The target is an ABM domain-containing protein from Allomuricauda nanhaiensis: MKNRVLLILLSVLVGNLACKKPKTNNTMIIEITKFQLKDGVTEDIFNQASLEFNKNYCSRCEGLVRRHLVKTDNGYMDIFLWKSREHVEKVQETFMQDEDAMKFASMIDTVGFEMKNYEAVGIYNFNN

The starting design is a 71-residue, three-helix minibinder: NEEERELREEAMQIVYKLFLEYLDKREKNGLSKEEAKEFLELFRKAQKAVKTGTPEEIEEEIQKIFEKLRQ

The predicted pose of the binder on its target:
Amino acid sequence: MKNRVLLILLSVLVGNLACKKPKTNNTMIIEITKFQLKDGVTEDIFNQASLEFNKNYCSRCEGLVRRHLVKTDNGYMDIFLWKSREHVEKVQETFMQDEDAMKFASMIDTVGFEMKNYEAVGIYNFNN
Amino acid sequence: NEEERELREEAMQIVYKLFLEYLDKREKNGLSKEEAKEFLELFRKAQKAVKTGTPEEIEEEIQKIFEKLRQ
Repeated sequence: MKNRVLLILLSVLVGNLACKKPKTNNTMIIEITKFQLKDGVTEDIFNQASLEFNKNYCSRCEGLVRRHLVKTDNGYMDIFLWKSREHVEKVQETFMQDEDAMKFASMIDTVGFEMKNYEAVGIYNFNN
Repeated sequence: NEEERELREEAMQIVYKLFLEYLDKREKNGLSKEEAKEFLELFRKAQKAVKTGTPEEIEEEIQKIFEKLRQ
């Protein structure tokens, strides 16, 4: 599987990627991850870990505006609203080195893990 | 451009999947402090390559992680 992922990456990246300075983007970003829990990780254990992740890591993430942890038919979806793409990229620099982030991530099954960023073209809040 | 951004985002997703694989290996097999440090440096280099590197640099750094995980 991993060798095939590398081959797919090669075929997609044939173009010339060098030379361009990243453009600053002021559009807010919605980051969505989808995943299942590893065997042996109960819902109660995961929910407690999620609270700790929120308190100890997410609270320190510059530009993180909102987080919704959603239970789905097959697992979970974690939805983050970020002030900009630059903030998303900055958190990527710290996530893989942070003990609180690693503790949370260690409960996630690699099989079926997906992560995608979307430009938020409209954010609507209501006082109903 | 849009195609380049999508390619780099897909590459970063691959790096995150490899990071989850690393965490699983660390939990199941145990890793020395030296081994963990080596992996984290590989992840740092891969992230940098995905953000600013050439296709060859991205492939090279990701391949190093794949190979180390299979050891």

The binder's first two helices lie across a nonpolar patch formed by the target's Phe95, Met96, Met102, Ala105, Ile108, Phe113 and Met115. Charged target residues, including Lys38, Arg85, Glu89 and Glu93, border the patch. All structures and binding effects described here are computed, not measured. Each step makes replacements in the parent, the best binder up to that point, and is compared with it.

## Step 1: positions 21 and 51

The binder receives histidine in place of Glu21, which rests on the target's Thr110, and asparagine in place of Lys51, which forms a salt bridge with Glu93 and a hydrogen bond to the Glu89 backbone. The pair is disfavored by the calculation. His21 still meets Thr110, but the binder shifts and Asn51 hardly reaches the target, probably because it is too short.

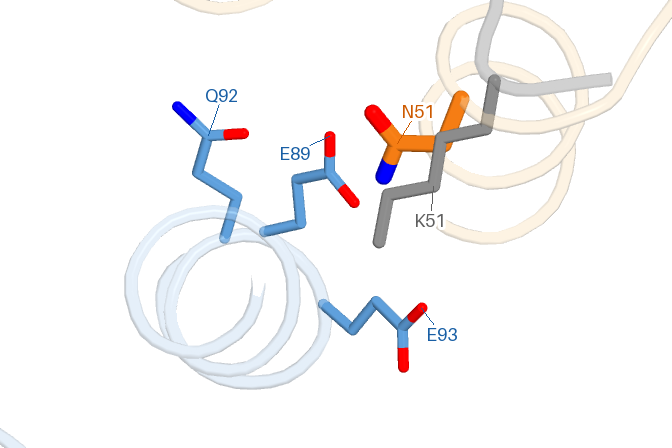
Asparagine in place of Lys51 near Glu89, Gln92 and Glu93, with the old side chain gray, the new one orange and target residues blue. Only one of the repeated predictions is pictured each time, with dashes for its possible hydrogen bonds; a bond that most other predictions lack is treated as absent in the text.

## Step 2: positions 20 and 21

Tyrosine in place of Leu20 accompanies glutamine in place of Glu21. The leucine sits among the target's Ala105, Ile108, Thr110 and Phe113, and the glutamate touches Thr110. Predicted binding is reduced. Both new residues keep those partners, although the binder's Leu23 loses the target's Ser106. A hydroxyl may suit this largely nonpolar pocket poorly, or the loss of Glu21 may matter.

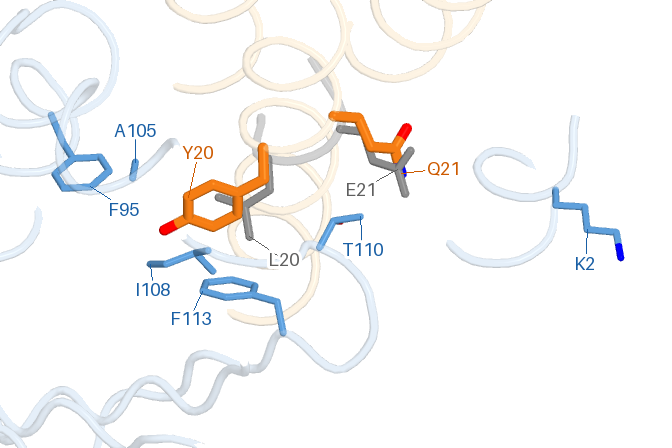
Tyrosine in place of Leu20 and glutamine in place of Glu21, with the target's Ala105, Ile108, Thr110 and Phe113.

## Step 3: positions 8 and 23

This step puts tyrosine in place of Arg8, which has no lasting target contact, and methionine in place of Leu23, which lies against the target's Met102, Ala105 and Ser106. The variant is predicted to bind far worse. Tyr8 finds no partner, and Met23 retains only Met102, suggesting that branched leucine fills this spot better than an unbranched chain.

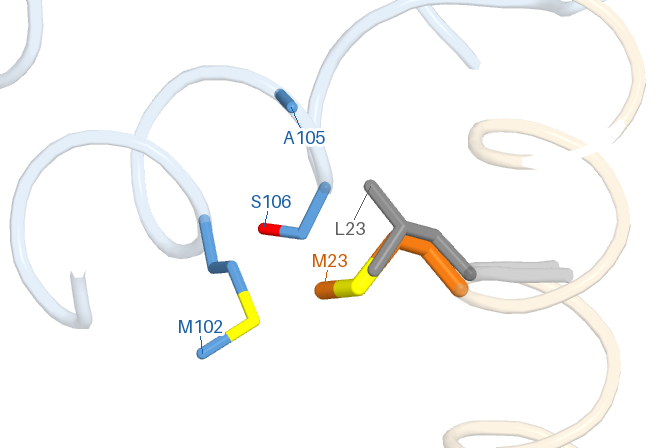
Methionine in place of Leu23, beside the target's Met102, Ala105 and Ser106.

## Step 4: positions 51 and 70

Leucine in place of Lys51 removes the polar bonds to the target's Glu89 and Glu93, while lysine in place of Arg70 alters a residue without a steady partner. Predicted binding is essentially unchanged, so the parent stays. In a shifted pose, Leu51 leans on both glutamates. Packing against them can apparently substitute for the salt bridge.

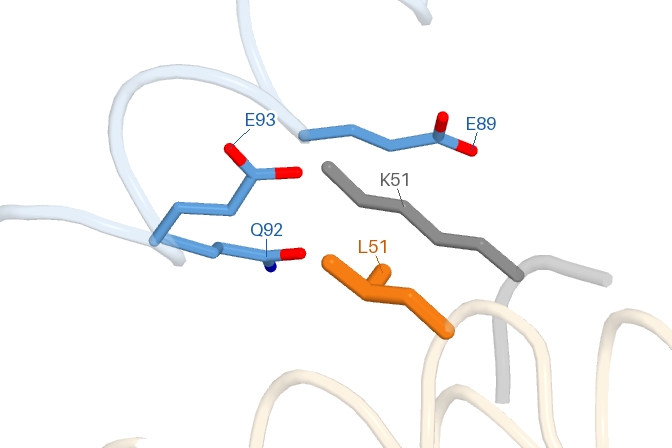
Leucine in place of Lys51, with the target's Glu89, Gln92 and Glu93.

## Step 5: positions 9, 51 and 58

The binder takes arginine in place of Glu9, glutamate in place of Lys51 and valine in place of Ile58. The first two originals form salt bridges with the target's Arg85 and Glu93 respectively, and the third grazes its Leu9. The set is predicted to be deleterious. Arg9 gains a hydrogen bond to the Asn117 backbone, and Val58 meets the target's Leu10. However, both salt bridges give way to like-charge pairs, whose repulsion is the likely cost.

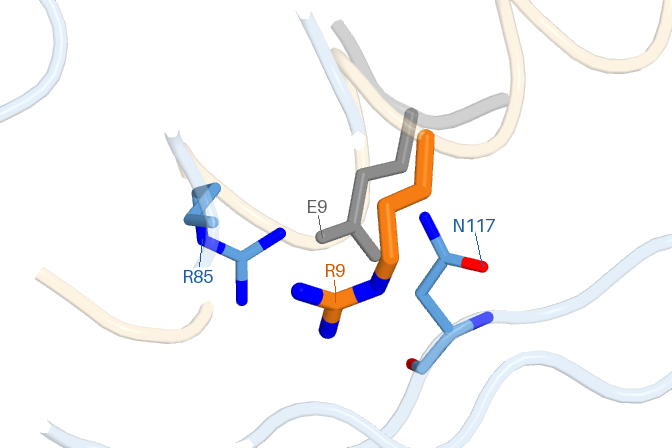
Arginine in place of Glu9, near the target's Arg85 and Asn117.

## Step 6: positions 4, 10 and 70

Three binder residues without persistent target contacts change: arginine in place of Glu4, alanine in place of Glu10 and tyrosine in place of Arg70. The result is predicted to be neutral. The pose moves, but Ala10 only brushes the target's Leu13, Tyr70 skims its Lys2 and Asn3, and Arg4 stays free. These positions seem too peripheral to matter much.

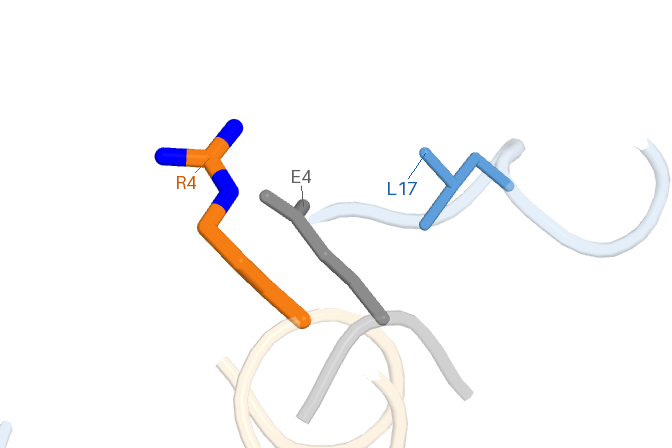
Arginine in place of Glu4, shown with the target's Leu17.

## Step 7: positions 20 and 55

Threonine in place of Leu20, the occupant of the pocket by the target's Ile108 and Phe113, comes with phenylalanine in place of Pro55, which just reaches its Leu13. The calculation strongly disfavors the pair. No reliable complex emerges, so new contacts cannot be assigned. A small polar residue plausibly leaves the pocket underfilled, though Phe55 could also contribute.

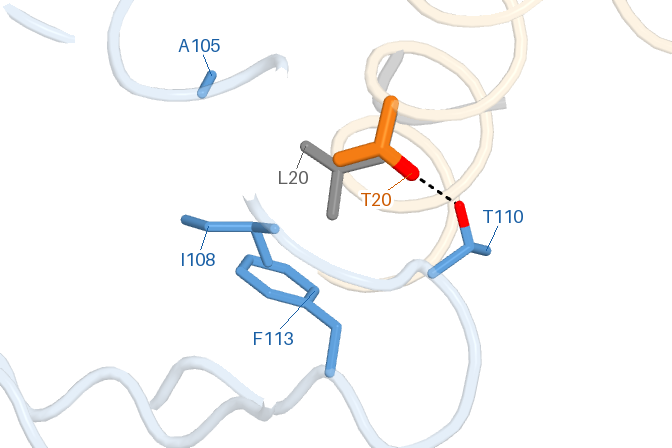
Threonine in place of Leu20, with the target's Ala105, Ile108, Thr110 and Phe113.

## Step 8: positions 16 and 47

The replacements are phenylalanine in place of Tyr16 and valine in place of Gln47. The tyrosine contacts the target's Gln92, Phe95, Met96 and Met115, while the glutamine touches Met96 and hydrogen-bonds to the Gln92 backbone. Together they are predicted to boost binding, and this variant becomes the parent.

Phe16 trades Gln92 for Phe113, so its partners are now all nonpolar, and Val47 rests on Glu93 and Met96. The binder's Leu40 also gains the target's Met102 and a backbone hydrogen bond to Gln97. Without a hydroxyl, the ring may settle more comfortably into the hydrophobic patch, though neither replacement is tested alone.

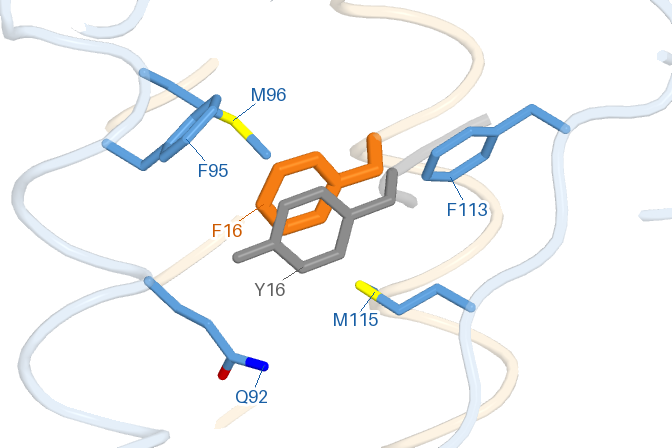
Phenylalanine in place of Tyr16, among the target's Gln92, Phe95, Met96, Phe113 and Met115.

## Step 9: positions 5, 19 and 24

Helix 1 receives phenylalanine in place of Arg5, valine in place of Phe19 and glutamate in place of Asp24. On the target, Arg5 lies against Arg85 and pairs with Glu119, Phe19 covers Phe95, Met96 and Met102, and Asp24 pairs with Lys38. Predicted binding is sharply reduced. The binder shifts, Phe5 keeps only Arg85, Val19 misses Phe95, and Glu24 scarcely meets Lys38. Two lost salt bridges and thinner central packing probably share the responsibility.

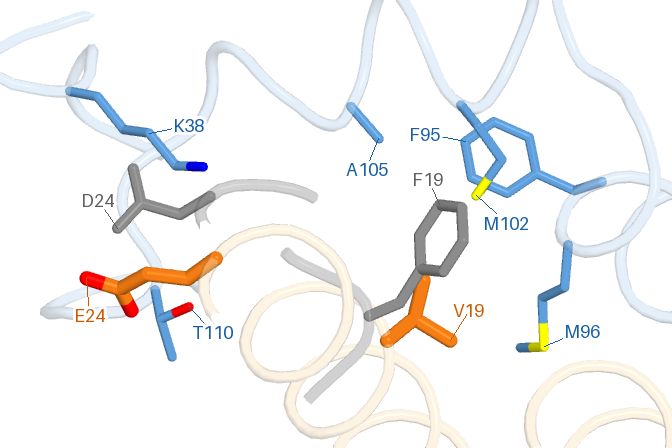
Valine in place of Phe19 and glutamate in place of Asp24, with the target's Lys38, Phe95, Met96 and Met102.

## Step 10: positions 9 and 55

Glutamine in place of Glu9 neutralizes the partner of the target's Arg85. Arginine in place of Pro55 changes a residue that, in this parent, touches the target's Val12 and Leu17. Predicted binding is about the same. Gln9 lies along Lys116 and hydrogen-bonds to the Asn117 backbone, while Arg55 bonds to the backbone of the target's Leu13. These bonds may offset the missing salt bridge.

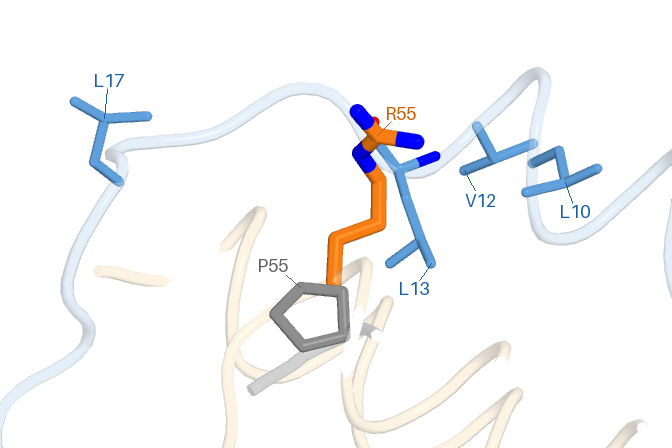
Arginine in place of Pro55, near the target's Leu10, Val12, Leu13 and Leu17.

## Step 11: positions 4, 9 and 40

This variant has asparagine in place of Glu4, histidine in place of Glu9 and isoleucine in place of Leu40. Glu4 grazes the target's Cys19, Glu9 pairs with Arg85, and Leu40 engages Gln97 and Met102. The combination is predicted to diminish binding. Asn4 has no partner, His9 turns to Lys116 and the Met115 backbone, and Ile40 makes only glancing contact. Isoleucine's branch near the backbone may fit poorly here, compounding the loss of the salt bridge.

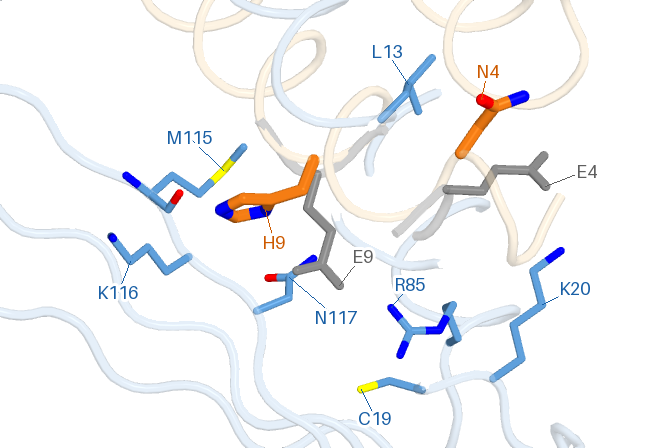
Histidine in place of Glu9 and asparagine in place of Glu4, with the target's Cys19, Arg85, Met115 and Lys116.

## Step 12: positions 18, 19 and 59

Methionine in place of both Leu18 and Phe19 joins aspartate in place of Glu59. Leu18 touches the target's Met1, Phe19 its central patch, and Glu59 its Val5 and Leu9. The calculation neither favors nor disfavors the set. Met18 and Asp59 lose contact, while the binder's Arg26 gains a salt bridge to Glu99. Met19 gives up Met102 but, unlike valine, still reaches Phe95, which may explain why it is tolerated.

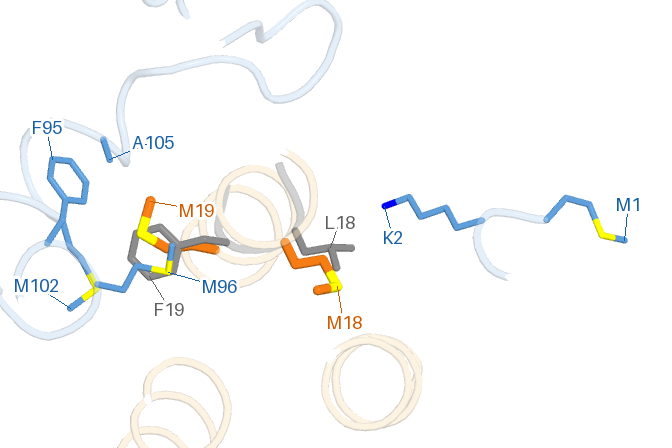
Methionine in place of Phe19 and Leu18, with the target's Met1, Phe95, Met96 and Met102.

## Step 13: positions 4, 47 and 70

The binder takes aspartate in place of Glu4, threonine in place of Val47 and leucine in place of Arg70. Val47 contacts the target's Glu93 and Met96, whereas Glu4 and Arg70 merely approach its Cys19 and Lys2. The effect is predicted to be neutral. As the pose shifts, Thr47 settles on Gln92 and Glu93, and the other two have no partners. Position 47 seems to accept a polar group, as suits the edge of the patch.

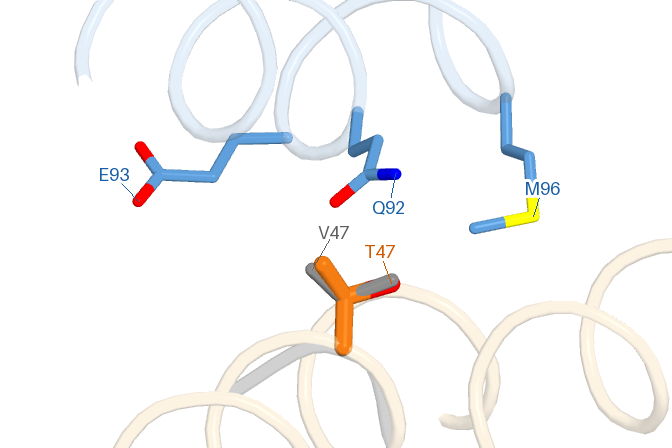
Threonine in place of Val47, beside the target's Gln92, Glu93 and Met96.

## Step 14: positions 40 and 59

Glutamine in place of Leu40, which meets the target's Gln97 and Met102, is combined with proline in place of Glu59, which touches its Val5 and Leu9. Predicted binding holds level, and the parent is kept. Gln40 preserves the main-chain bond to Gln97 and adds hydrogen bonds to Gln97 and the Met96 backbone. Pro59 makes no contact, and the lost packing may cancel the polar gains.

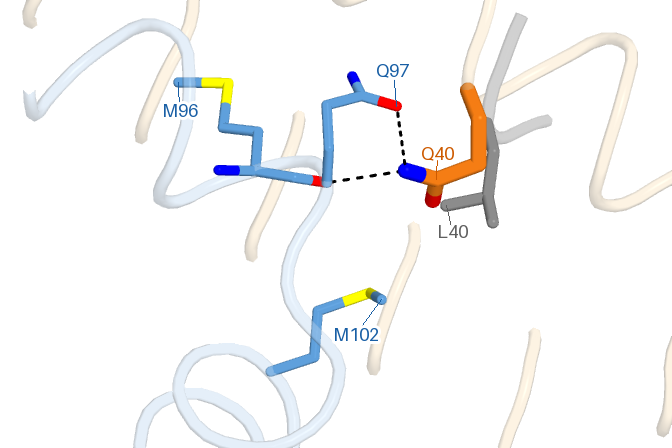
Glutamine in place of Leu40, with the target's Met96, Gln97 and Met102.

## Step 15: positions 20, 40 and 51

Here the binder has phenylalanine in place of Leu20, glutamine in place of Leu40 and leucine in place of Lys51. The originals contact, respectively, the target's Ile108 pocket, Gln97 and Met102, and Glu89 and Glu93. The trio is predicted to bind better, and all three are carried into the new parent.

Phe20 meets Ala105, Ile108, Thr110 and Phe113, as leucine does, but offers a broader nonpolar surface without tyrosine's hydroxyl. Gln40 forms its hydrogen bonds while also touching Met102, and Leu51 lies on both glutamates. Since those two appear earlier in neutral variants, Phe20 is a plausible source of the gain, but its effect is not isolated.

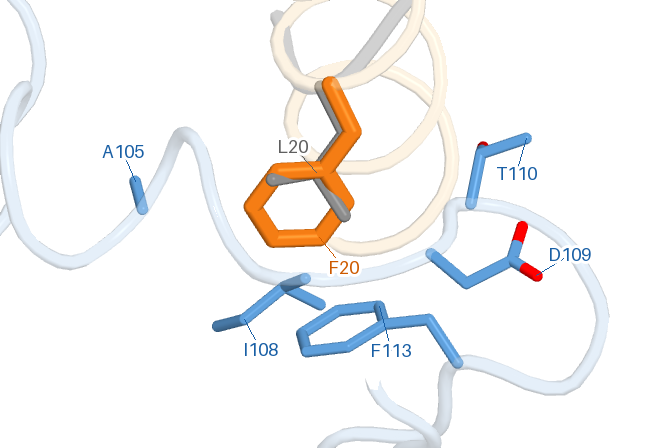
Phenylalanine in place of Leu20, among the target's Ala105, Ile108, Thr110 and Phe113.

## Step 16: positions 9 and 20

Lysine in place of Glu9, the partner of the target's Arg85, comes with valine in place of Phe20, which spans the pocket's four residues. Predicted binding falls. Lys9 bonds to the Asn117 backbone but forms no salt bridge, and Val20 reaches only Thr110. As with threonine, the side chain is probably too short for the pocket.

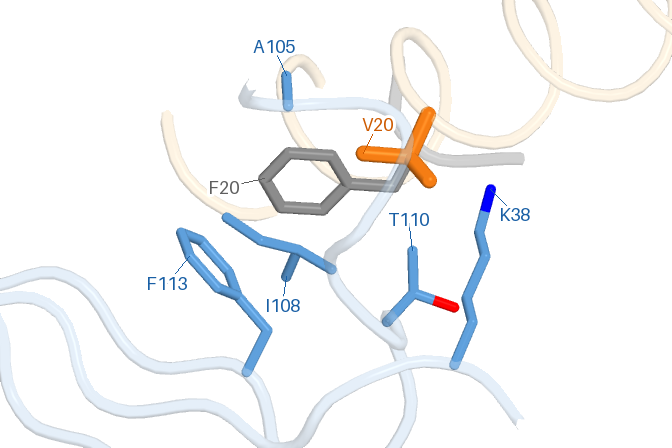
Valine in place of Phe20, with the target's Ala105, Ile108, Thr110 and Phe113.

## Step 17: positions 47, 55 and 63

Glutamine in place of Val47 restores the starting residue next to the target's Met96. Alongside come methionine in place of Pro55, which brushes the target's Leu10 and Val14, and aspartate in place of Gln63, which has no partner. Predicted binding is effectively unchanged, and the parent stands. Gln47 hydrogen-bonds to Gln97 and the backbones of Gln92 and Glu93, but the binder's Gln40 loses its bonds to Gln97. Met55 and Asp63 stay free. This tolerance hints that Phe16 matters more than Val47 in step 8.

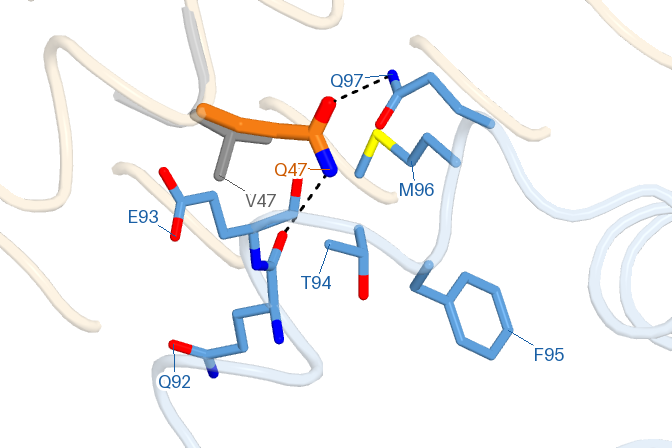
Glutamine in place of Val47, near the target's Gln92, Glu93, Met96 and Gln97.

## The design and its target

The best design overall comes from step 15 and carries Phe16, Phe20, Gln40, Val47 and Leu51. Its interface is modelled with confidence, and it is predicted to bind far better than the starting design.

Its sequence is: NEEERELREEAMQIVFKLFFEYLDKREKNGLSKEEAKEFQELFRKAVKAVLTGTPEEIEEEIQKIFEKLRQ

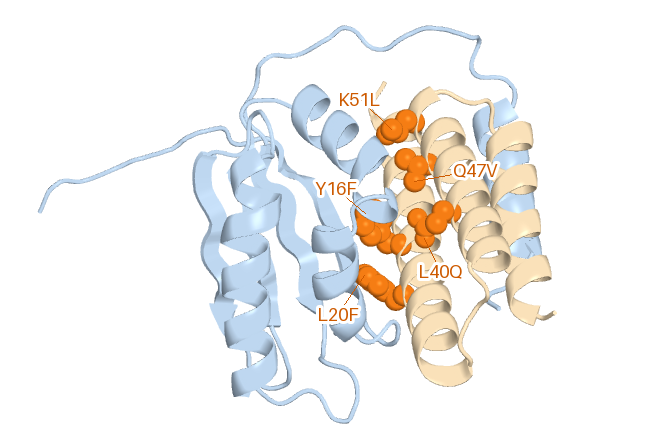
The final complex, with the target pale blue, the binder pale orange and side chains that differ from the start as orange spheres.

The predictions favor a large nonpolar face on the binder's first helix. Phe16 and Phe19 cover the target's Phe95 and Met96, Phe20 fills the pocket by Ile108 and Phe113, and Leu23 lies on Ala105 and Ser106. Methionine is tolerated at position 19. Around this core, the favored design keeps the binder's Glu9 opposite the target's Arg85, and Asp24 and Glu27 opposite Lys38. On helix 2, glutamine or leucine suits position 40, position 47 accepts valine, threonine or glutamine, and position 51 takes leucine or lysine.

Although replacements are only ever tested in combination, the predictions argue against small side chains at binder positions 19 and 20, tyrosine at 20, methionine at 23, and like charges facing the target's Arg85 or Glu93. Variants that replace Glu21 also fare worse, for reasons the contacts leave unclear. Changes on helix 3 show little sign of helping.